The target is a rhodanese domain-containing protein from flowering plants (Mesangiospermae): MAGIIKPEDVVTVDVNVAKDLLASGSRYLDVRTAEEYNNGHVDNAVSVPYMFMTQQGRVKNPDFLPQVSLVCKREERLVVGCNIGGRAMKACVDLLNDGYQQVTRMGGGYTAWAESRQETNK

The starting binder is a nanobody: EVQLVESGGGVVQPGGSLRLSCAASGFTLSRYELYWYRQAAGIERELIAYIINPGIISYVDSVKGRFTISRDNSENTMYLQMNSLRAEDTGLYYCARFSDSPEDWQGPGGPADHWGQGTLVTVSS

This is the structural model for those sequences.
């Protein structure tokens, strides 16, 4: 039986390392809401929300793992991001516990990614 | 220490206006998702408005067009301007932040949100 993955087991990299991973063939999994994704996202990202925003507040997407399995294989190298990193941390834990083999969290999330593009354009 | 303090509630007549404030300390508002909730007697809190980075603002249908959420980063304060108030808007209004910071997600209970104490809004004749 596979061991239980905890947040401290999740590998986290900064934006610059994430850019290198994506350039070398890793896929980006965006776990923000569809509204956040549509307002701006990493190029070629796969979008599967980890949580929804409802009238009751944030609610976990009960179909997260099934939906990821439709668009990603468990052998693929994944870089996972949300807005800052919290949702991505939980998503990474769930993915690793579901047999995904190469899952890395992008620290600082889309906020840090977007800031790095603005600094680069100066 | 993280704190959120609501103010600006009171008693108003239907059709009136109030401006609620949510003063934050211990963190920088602009780096967090910010929420307004309300709670009428005997029901669960309901989300009514939010701001998320990068600047997405949203409202539930029941307040859309009447309420406006905003923030002033220099004052570290979020606001809720409430116009055209109705009796059904009566309730305790809370501001909250949602932390998407990984440090706040390492505990056993899922993401920890910080809440204010609430400010009471009463809409009556």
């Amino acid at each position: 039986m596979a061991g239980i993955i905890k947040p401290e087991d999740v590998v986290t990299v900064d934006v610059n390392v994430a850019k290198d991973l994506l350039a070398s063939g890793s896929r980006y999994l965006d776990v923000r809401t569809a509204e956040e994704y549509n307002n701006g996202h990493v190029d070629n990202a796969v979008s599967v929300p980890y949580m929804f925003m409802t009238q009751q507040g944030r609610v976990k997407n009960p179909d997260f793992l099934p939906q990821v399995s439709l668009v990603c294989k468990r052998e693929e190298r994944l870089v996972v991001g949300c807005n800052i990193g919290g949702r991505a941390m939980k998503a990474c834990v769930d993915l690793l516990n579901d047999g995904y083999q190469q899952v890395t969290r992008m620290g600082g999330g889309y906020t840090a990614w977007a800031e790095s593009r603005q600094e680069t354009n100066k | 220490e993280v704190q959120l303090v609501e103010s600006g509630g009171g008693v108003v007549q239907p059709g009136g206006s109030l401006r609620l404030s949510c003063a934050a300390s211990g963190f920088t508002l602009s780096r967090y998702e910010l929420y307004w909730y309300r709670q009428a007697a005997g029901i669960e809190r309901e989300l009514i408005a939010y701001i998320i980075n990068p600047g997405i603002i949203s409202y539930v249908d029941s307040v859309k067009g009447r309420f406006t959420i905003s923030r002033d980063n220099s004052e570290n304060t979020m606001y809720l301007q409430m116009n055209s108030l109705r009796a059904e808007d009566t309730g305790l209004y809370y501001c909250a932040r949602f932390s998407d910071s990984p440090e706040d997600w390492q505990g056993p209970g899922g993401p920890a949100d910080h809440w204010g104490q609430g400010t009471l809004v009463t809409v009556s004749s």

The site centers on the target's Cys82–Gly85 loop and the helix after it, which carries Gly86, Arg87 and Lys90. Nearby lie the target's strand residues Met51, Met53, Arg58 and Lys60, and an acidic helical patch at Glu35 and Glu36. The nanobody meets this surface mainly through its three binding loops, CDR1 to CDR3.

All structures and binding outcomes here are computed predictions, not measurements. Each mutant is made from, and compared with, the working design, meaning the best sequence so far.

## Mutant 1: F98D

The binder's Phe98, in CDR3, rests against target Arg58. Carrying F98D, the binder is predicted to bind less well than the working design. No reliable pose emerges, but the result suggests that a possible charge pair with arginine cannot replace a broad ring. Phe98 stays.

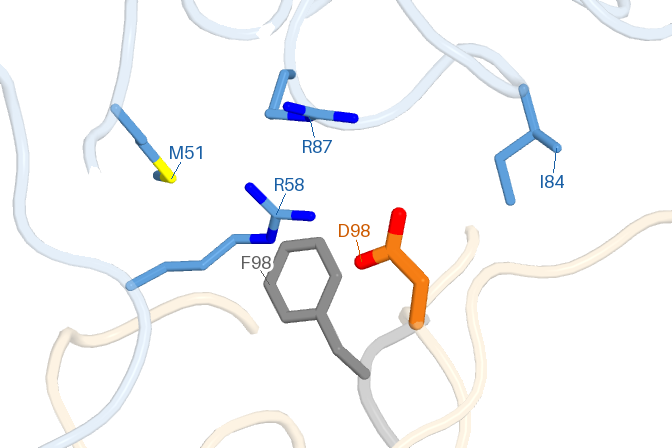
F98D is shown with the old side chain in gray, the new in orange, and target Met51, Arg58, Ile84 and Arg87 in blue. The close-ups each come from a single predicted structure, whose polar contacts are dashed; the discussion ignores those that don't recur across predictions.

## Mutant 2: I56H

Ile56, in CDR2, lies against target Glu35, Glu36 and Asn39. Under I56H, predicted affinity goes down, so isoleucine remains. The histidine's contacts are uncertain. Polar as this patch is, its side chains contain carbon segments that may pack better against isoleucine.

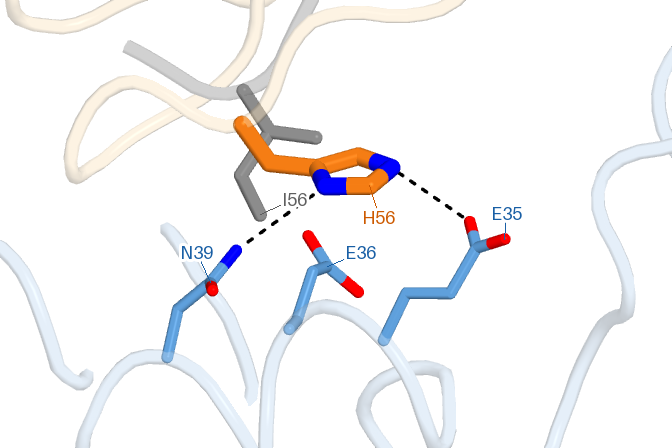
I56H is shown beside target Glu35, Glu36 and Asn39.

## Mutant 3: W105Q

Trp105, in CDR3, touches target Met51, Gly86, Arg87 and Lys90, with a backbone hydrogen bond to the lysine. Once W105Q is made, the binder is expected to grip more loosely and cannot be placed with confidence. Glutamine probably offers too little surface to replace the double ring, so Trp105 is kept.

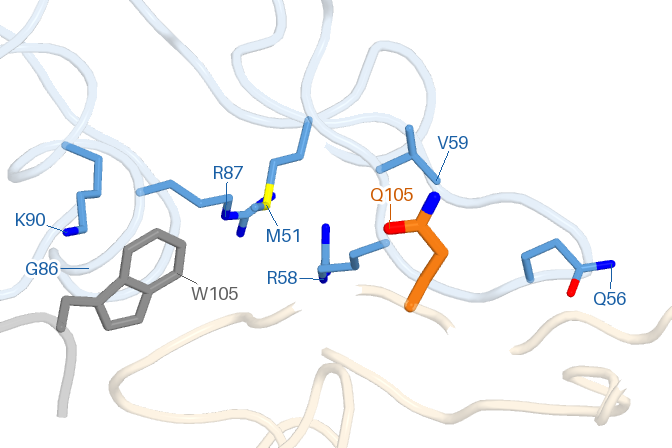
W105Q is laid onto the earlier pose, near target Met51, Gly86, Arg87 and Lys90.

## Mutant 4: G109D

Gly109, in CDR3, has no consistent contact with the target. In the prediction, the G109D mutant looks like a far better binder than the working design.

Asp109 forms a salt bridge with target Lys90 and lies against Met51 and Lys60. The loop's other contacts shift too: binder Trp105 trades target Met51, Gly86 and Arg87 for Pro7 and Met89, while binder Pro111 reaches target Gly57. An acid near two lysines plausibly anchors the loop, though the rearrangement may also contribute. G109D joins the working design.

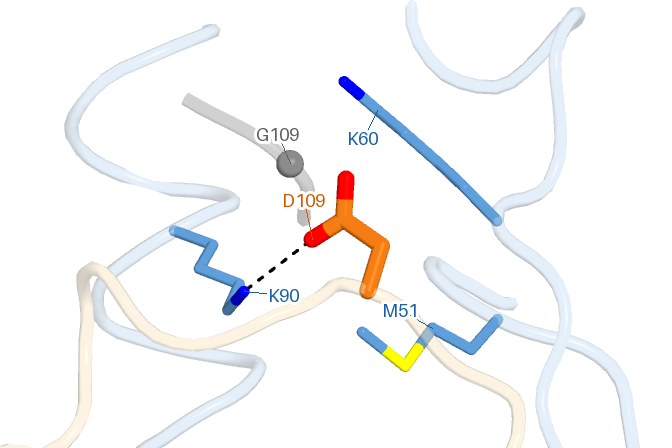
G109D is shown near target Met51, Lys60 and Lys90, with the old binder laid onto the new pose.

## Mutant 5: S101G

Ser101, in CDR3, only grazes target Ile84 and Gly86. The S101G mutant's predicted affinity sinks far below that of the working design, and its pose is unresolved. Such faint contacts do not explain the loss; perhaps glycine leaves the loop too flexible. The mutation is dropped.

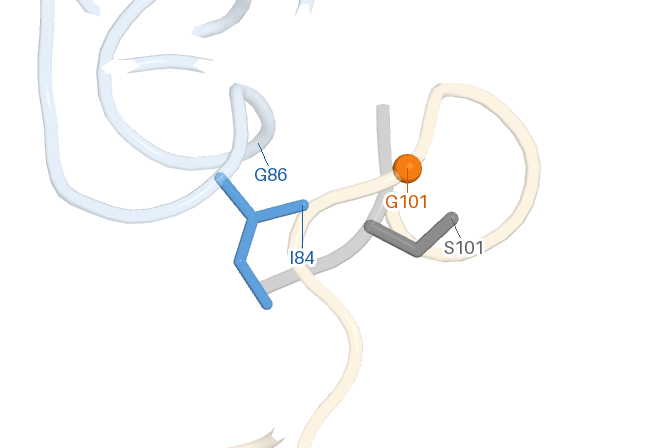
S101G is shown beside target Ile84 and Gly86.

## Mutant 6: P102I

Pro102, in CDR3, sits against target Gly85, Met89 and Arg105. The prediction for P102I is reduced binding. Isoleucine keeps only the Met89 contact, suggesting that proline's compact ring or constrained backbone fits this spot better. Pro102 stays.

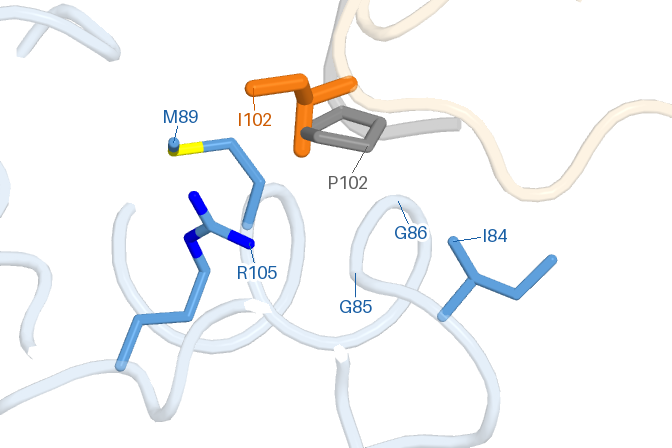
P102I is shown with target Gly85, Met89 and Arg105.

## Mutant 7: D100W

Asp100, in CDR3, hydrogen-bonds to the target backbone at Ile84, Gly86 and Arg87 and forms a salt bridge with Arg87. Its own backbone bonds to that of target Gly85 and Gly86. With D100W, predicted binding is greatly impaired, and no dependable pose remains. Tryptophan is probably too bulky here, and it cannot accept hydrogen bonds as a carboxylate does. Asp100 is retained.

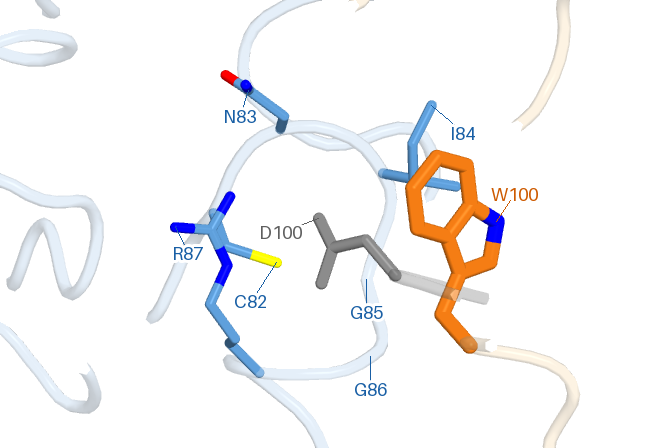
D100W is laid onto the earlier pose, beside target Cys82 through Arg87.

## Mutant 8: Y50M

Tyr50, in CDR2, hydrogen-bonds to target Glu35 and leans on Met53. Under Y50M, computed affinity falls sharply, so tyrosine stays. The mutant's placement is uncertain, but methionine lacks both the hydroxyl and the ring, and either loss could matter.

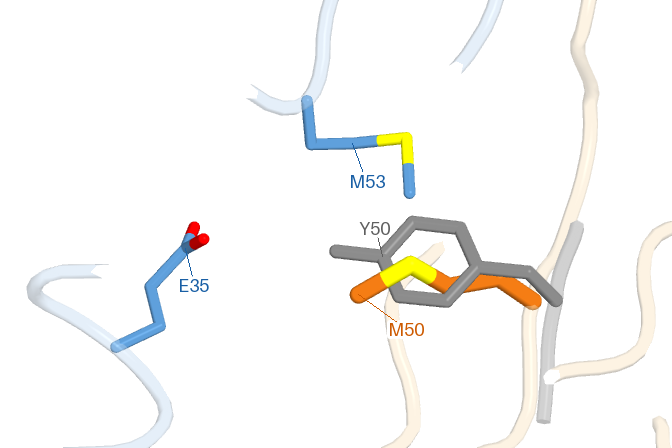
Y50M is shown with target Glu35 and Met53.

## Mutant 9: D100N

This mutation puts an amide in place of the acid of binder Asp100, which engages target Arg87 and the backbone leading up to it. Once D100N is made, the binder is expected to hold the target far more loosely, with no trustworthy pose. Because asparagine nearly matches aspartate in size, the loss points to the negative charge and paired acceptor oxygens. The working design is unchanged.

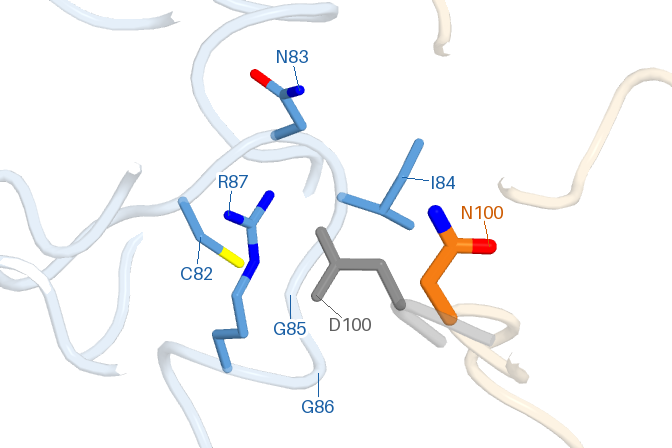
D100N is laid onto the earlier pose, next to target Cys82 through Arg87.

## Mutant 10: F98L

In the working design, binder Phe98 now touches target Met51 as well as Arg58. As modelled, F98L looks like a much worse binder, and its contacts cannot be assigned. Leucine is hydrophobic but smaller and branched, so greasiness alone seems insufficient without a flat aromatic face. The mutation is set aside.

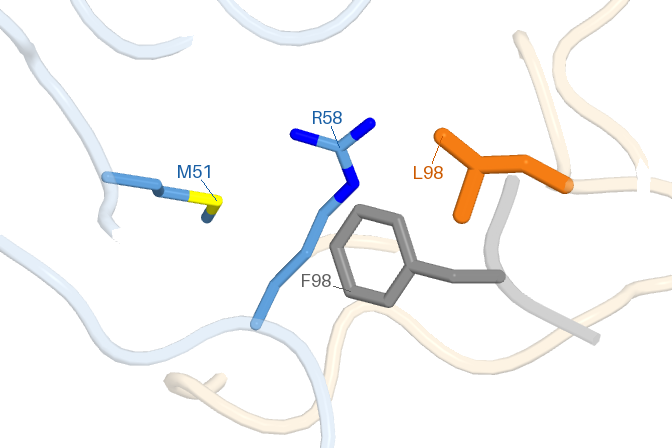
F98L is shown beside target Met51 and Arg58.

## Mutant 11: P111D

Pro111, in CDR3, rests on target Gly57 and shares a backbone-to-backbone hydrogen bond with target Arg58. The P111D mutant's predicted affinity drops far below the working design's. There is no reliable pose to inspect, but proline may hold this stretch in a shape that aspartate does not maintain. Pro111 remains.

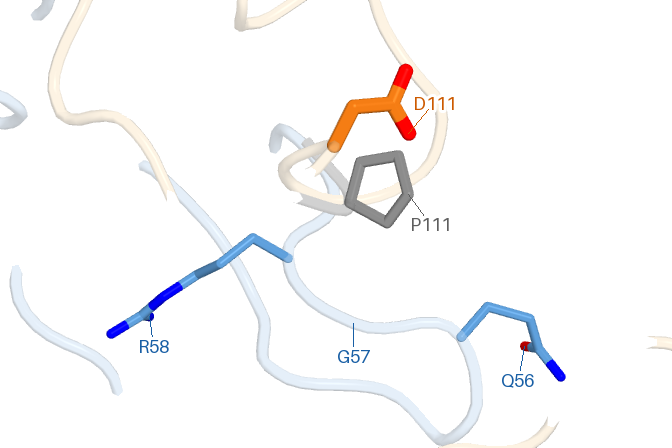
P111D is laid onto the earlier pose, beside target Gln56, Gly57 and Arg58.

## Mutant 12: P102K

Lysine now replaces binder Pro102, which contacts target Gly85, Met89 and Arg105. P102K is predicted to reduce binding. Like isoleucine, lysine retains only Met89, and binder Pro111 also loses its backbone bond to target Arg58. Two such different replacements faring alike suggests that losing proline is the main cost, so it is kept.

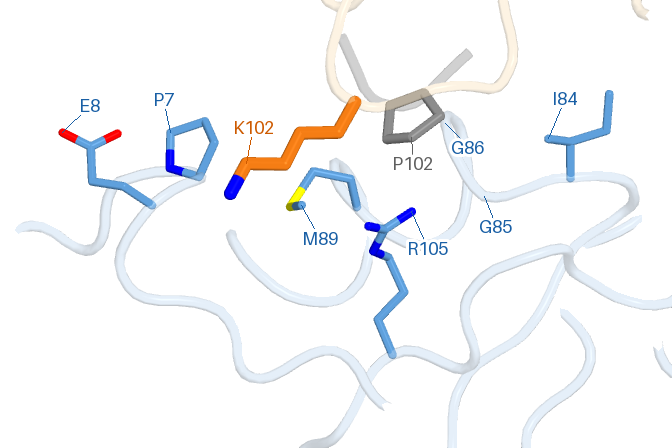
P102K is shown among target residues including Pro7, Glu8, Gly85, Met89 and Arg105.

## Mutant 13: F98W

This mutation enlarges the ring of binder Phe98, which lies against target Met51 and Arg58. Carrying F98W, the binder shows improved predicted binding.

Trp98 keeps both contacts and adds target Arg87. Elsewhere, binder Asp109 leaves target Met51, and binder Pro111 loses its backbone bond to target Arg58. Aromatic rings pair well with arginine's flat, charged end, which could explain why tryptophan helps where aspartate and leucine do not. F98W joins G109D in the working design.

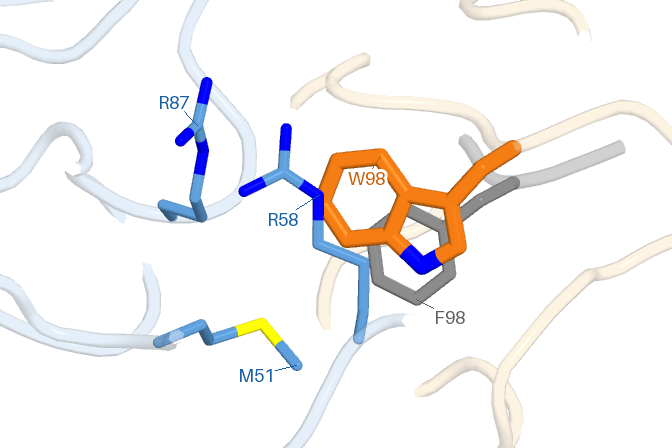
F98W is shown with target Met51, Arg58 and Arg87.

## Mutant 14: S101N

Binder Ser101 makes only glancing contact with target Ile84 and Gly86. Under S101N, predicted affinity goes up.

Asn101 touches the same residues just as lightly, so its own contacts do not explain the gain. However, binder Pro102 exchanges target Arg105 for Gly86, and binder Trp105 returns from target Pro7 and Met89 to Gly86 and Arg87. Taken with S101G, this suggests that the position influences loop shape. S101N is carried forward.

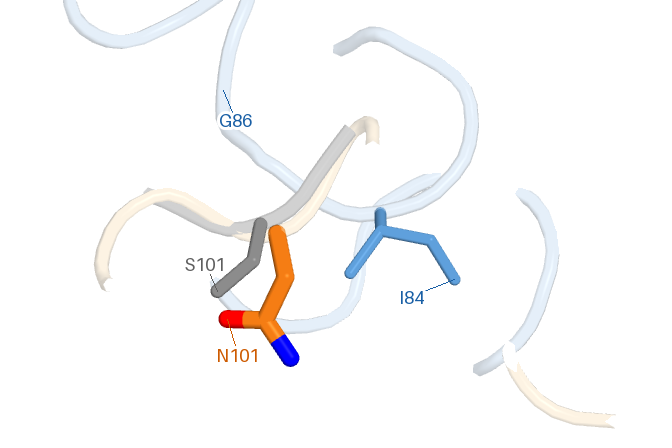
S101N is shown beside target Ile84 and Gly86.

## Mutant 15: Y35A

Tyr35, in CDR1, presses against target Met53 and hydrogen-bonds to Arg58. Once Y35A is made, the binder's predicted grip is far looser, and its pose is uncertain. Alanine is probably too short to reach either partner. Tyr35 stays.

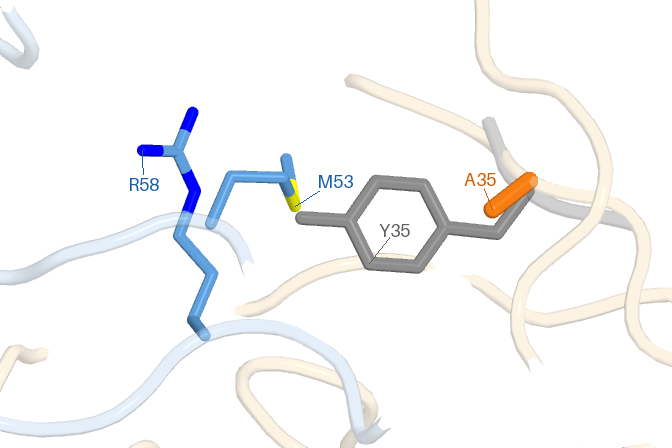
Y35A is laid onto the earlier pose, near target Met53 and Arg58.

## What this target wants

The best design carries F98W, S101N and G109D, and is predicted to bind far better than the start, in a confidently modelled pose: EVQLVESGGGVVQPGGSLRLSCAASGFTLSRYELYWYRQAAGIERELIAYIINPGIISYVDSVKGRFTISRDNSENTMYLQMNSLRAEDTGLYYCARWSDNPEDWQGPDGPADHWGQGTLVTVSS

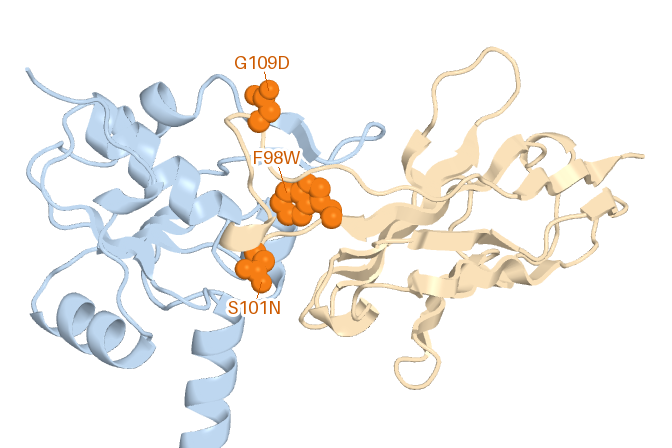
The final complex shows the target in pale blue and the binder in pale orange, with the F98W, S101N and G109D side chains as orange spheres.

The predictions favor a binder with Asp100 nestled against the target's Asn83–Arg87 backbone, supported by aromatic side chains. Binder Trp98 covers target Met51, Arg58 and Arg87, and binder Trp105 lies along the target's Gly86–Lys90 helix. The binder's Tyr35 and Tyr50 each combine a hydrogen bond with packing against target Met53, while its Ile56 suits the acidic helix better than histidine does.

Within CDR3, the predictions also favor Asn101, Pro102 and Pro111, probably for loop shape, and aspartate over glycine at 109. Neither Asp109 nor Pro111 keeps a steady target contact in the final model, so their roles there may be indirect. The changes to avoid are neutralizing or enlarging Asp100, stripping the aromatic rings, replacing those prolines and placing glycine at 101.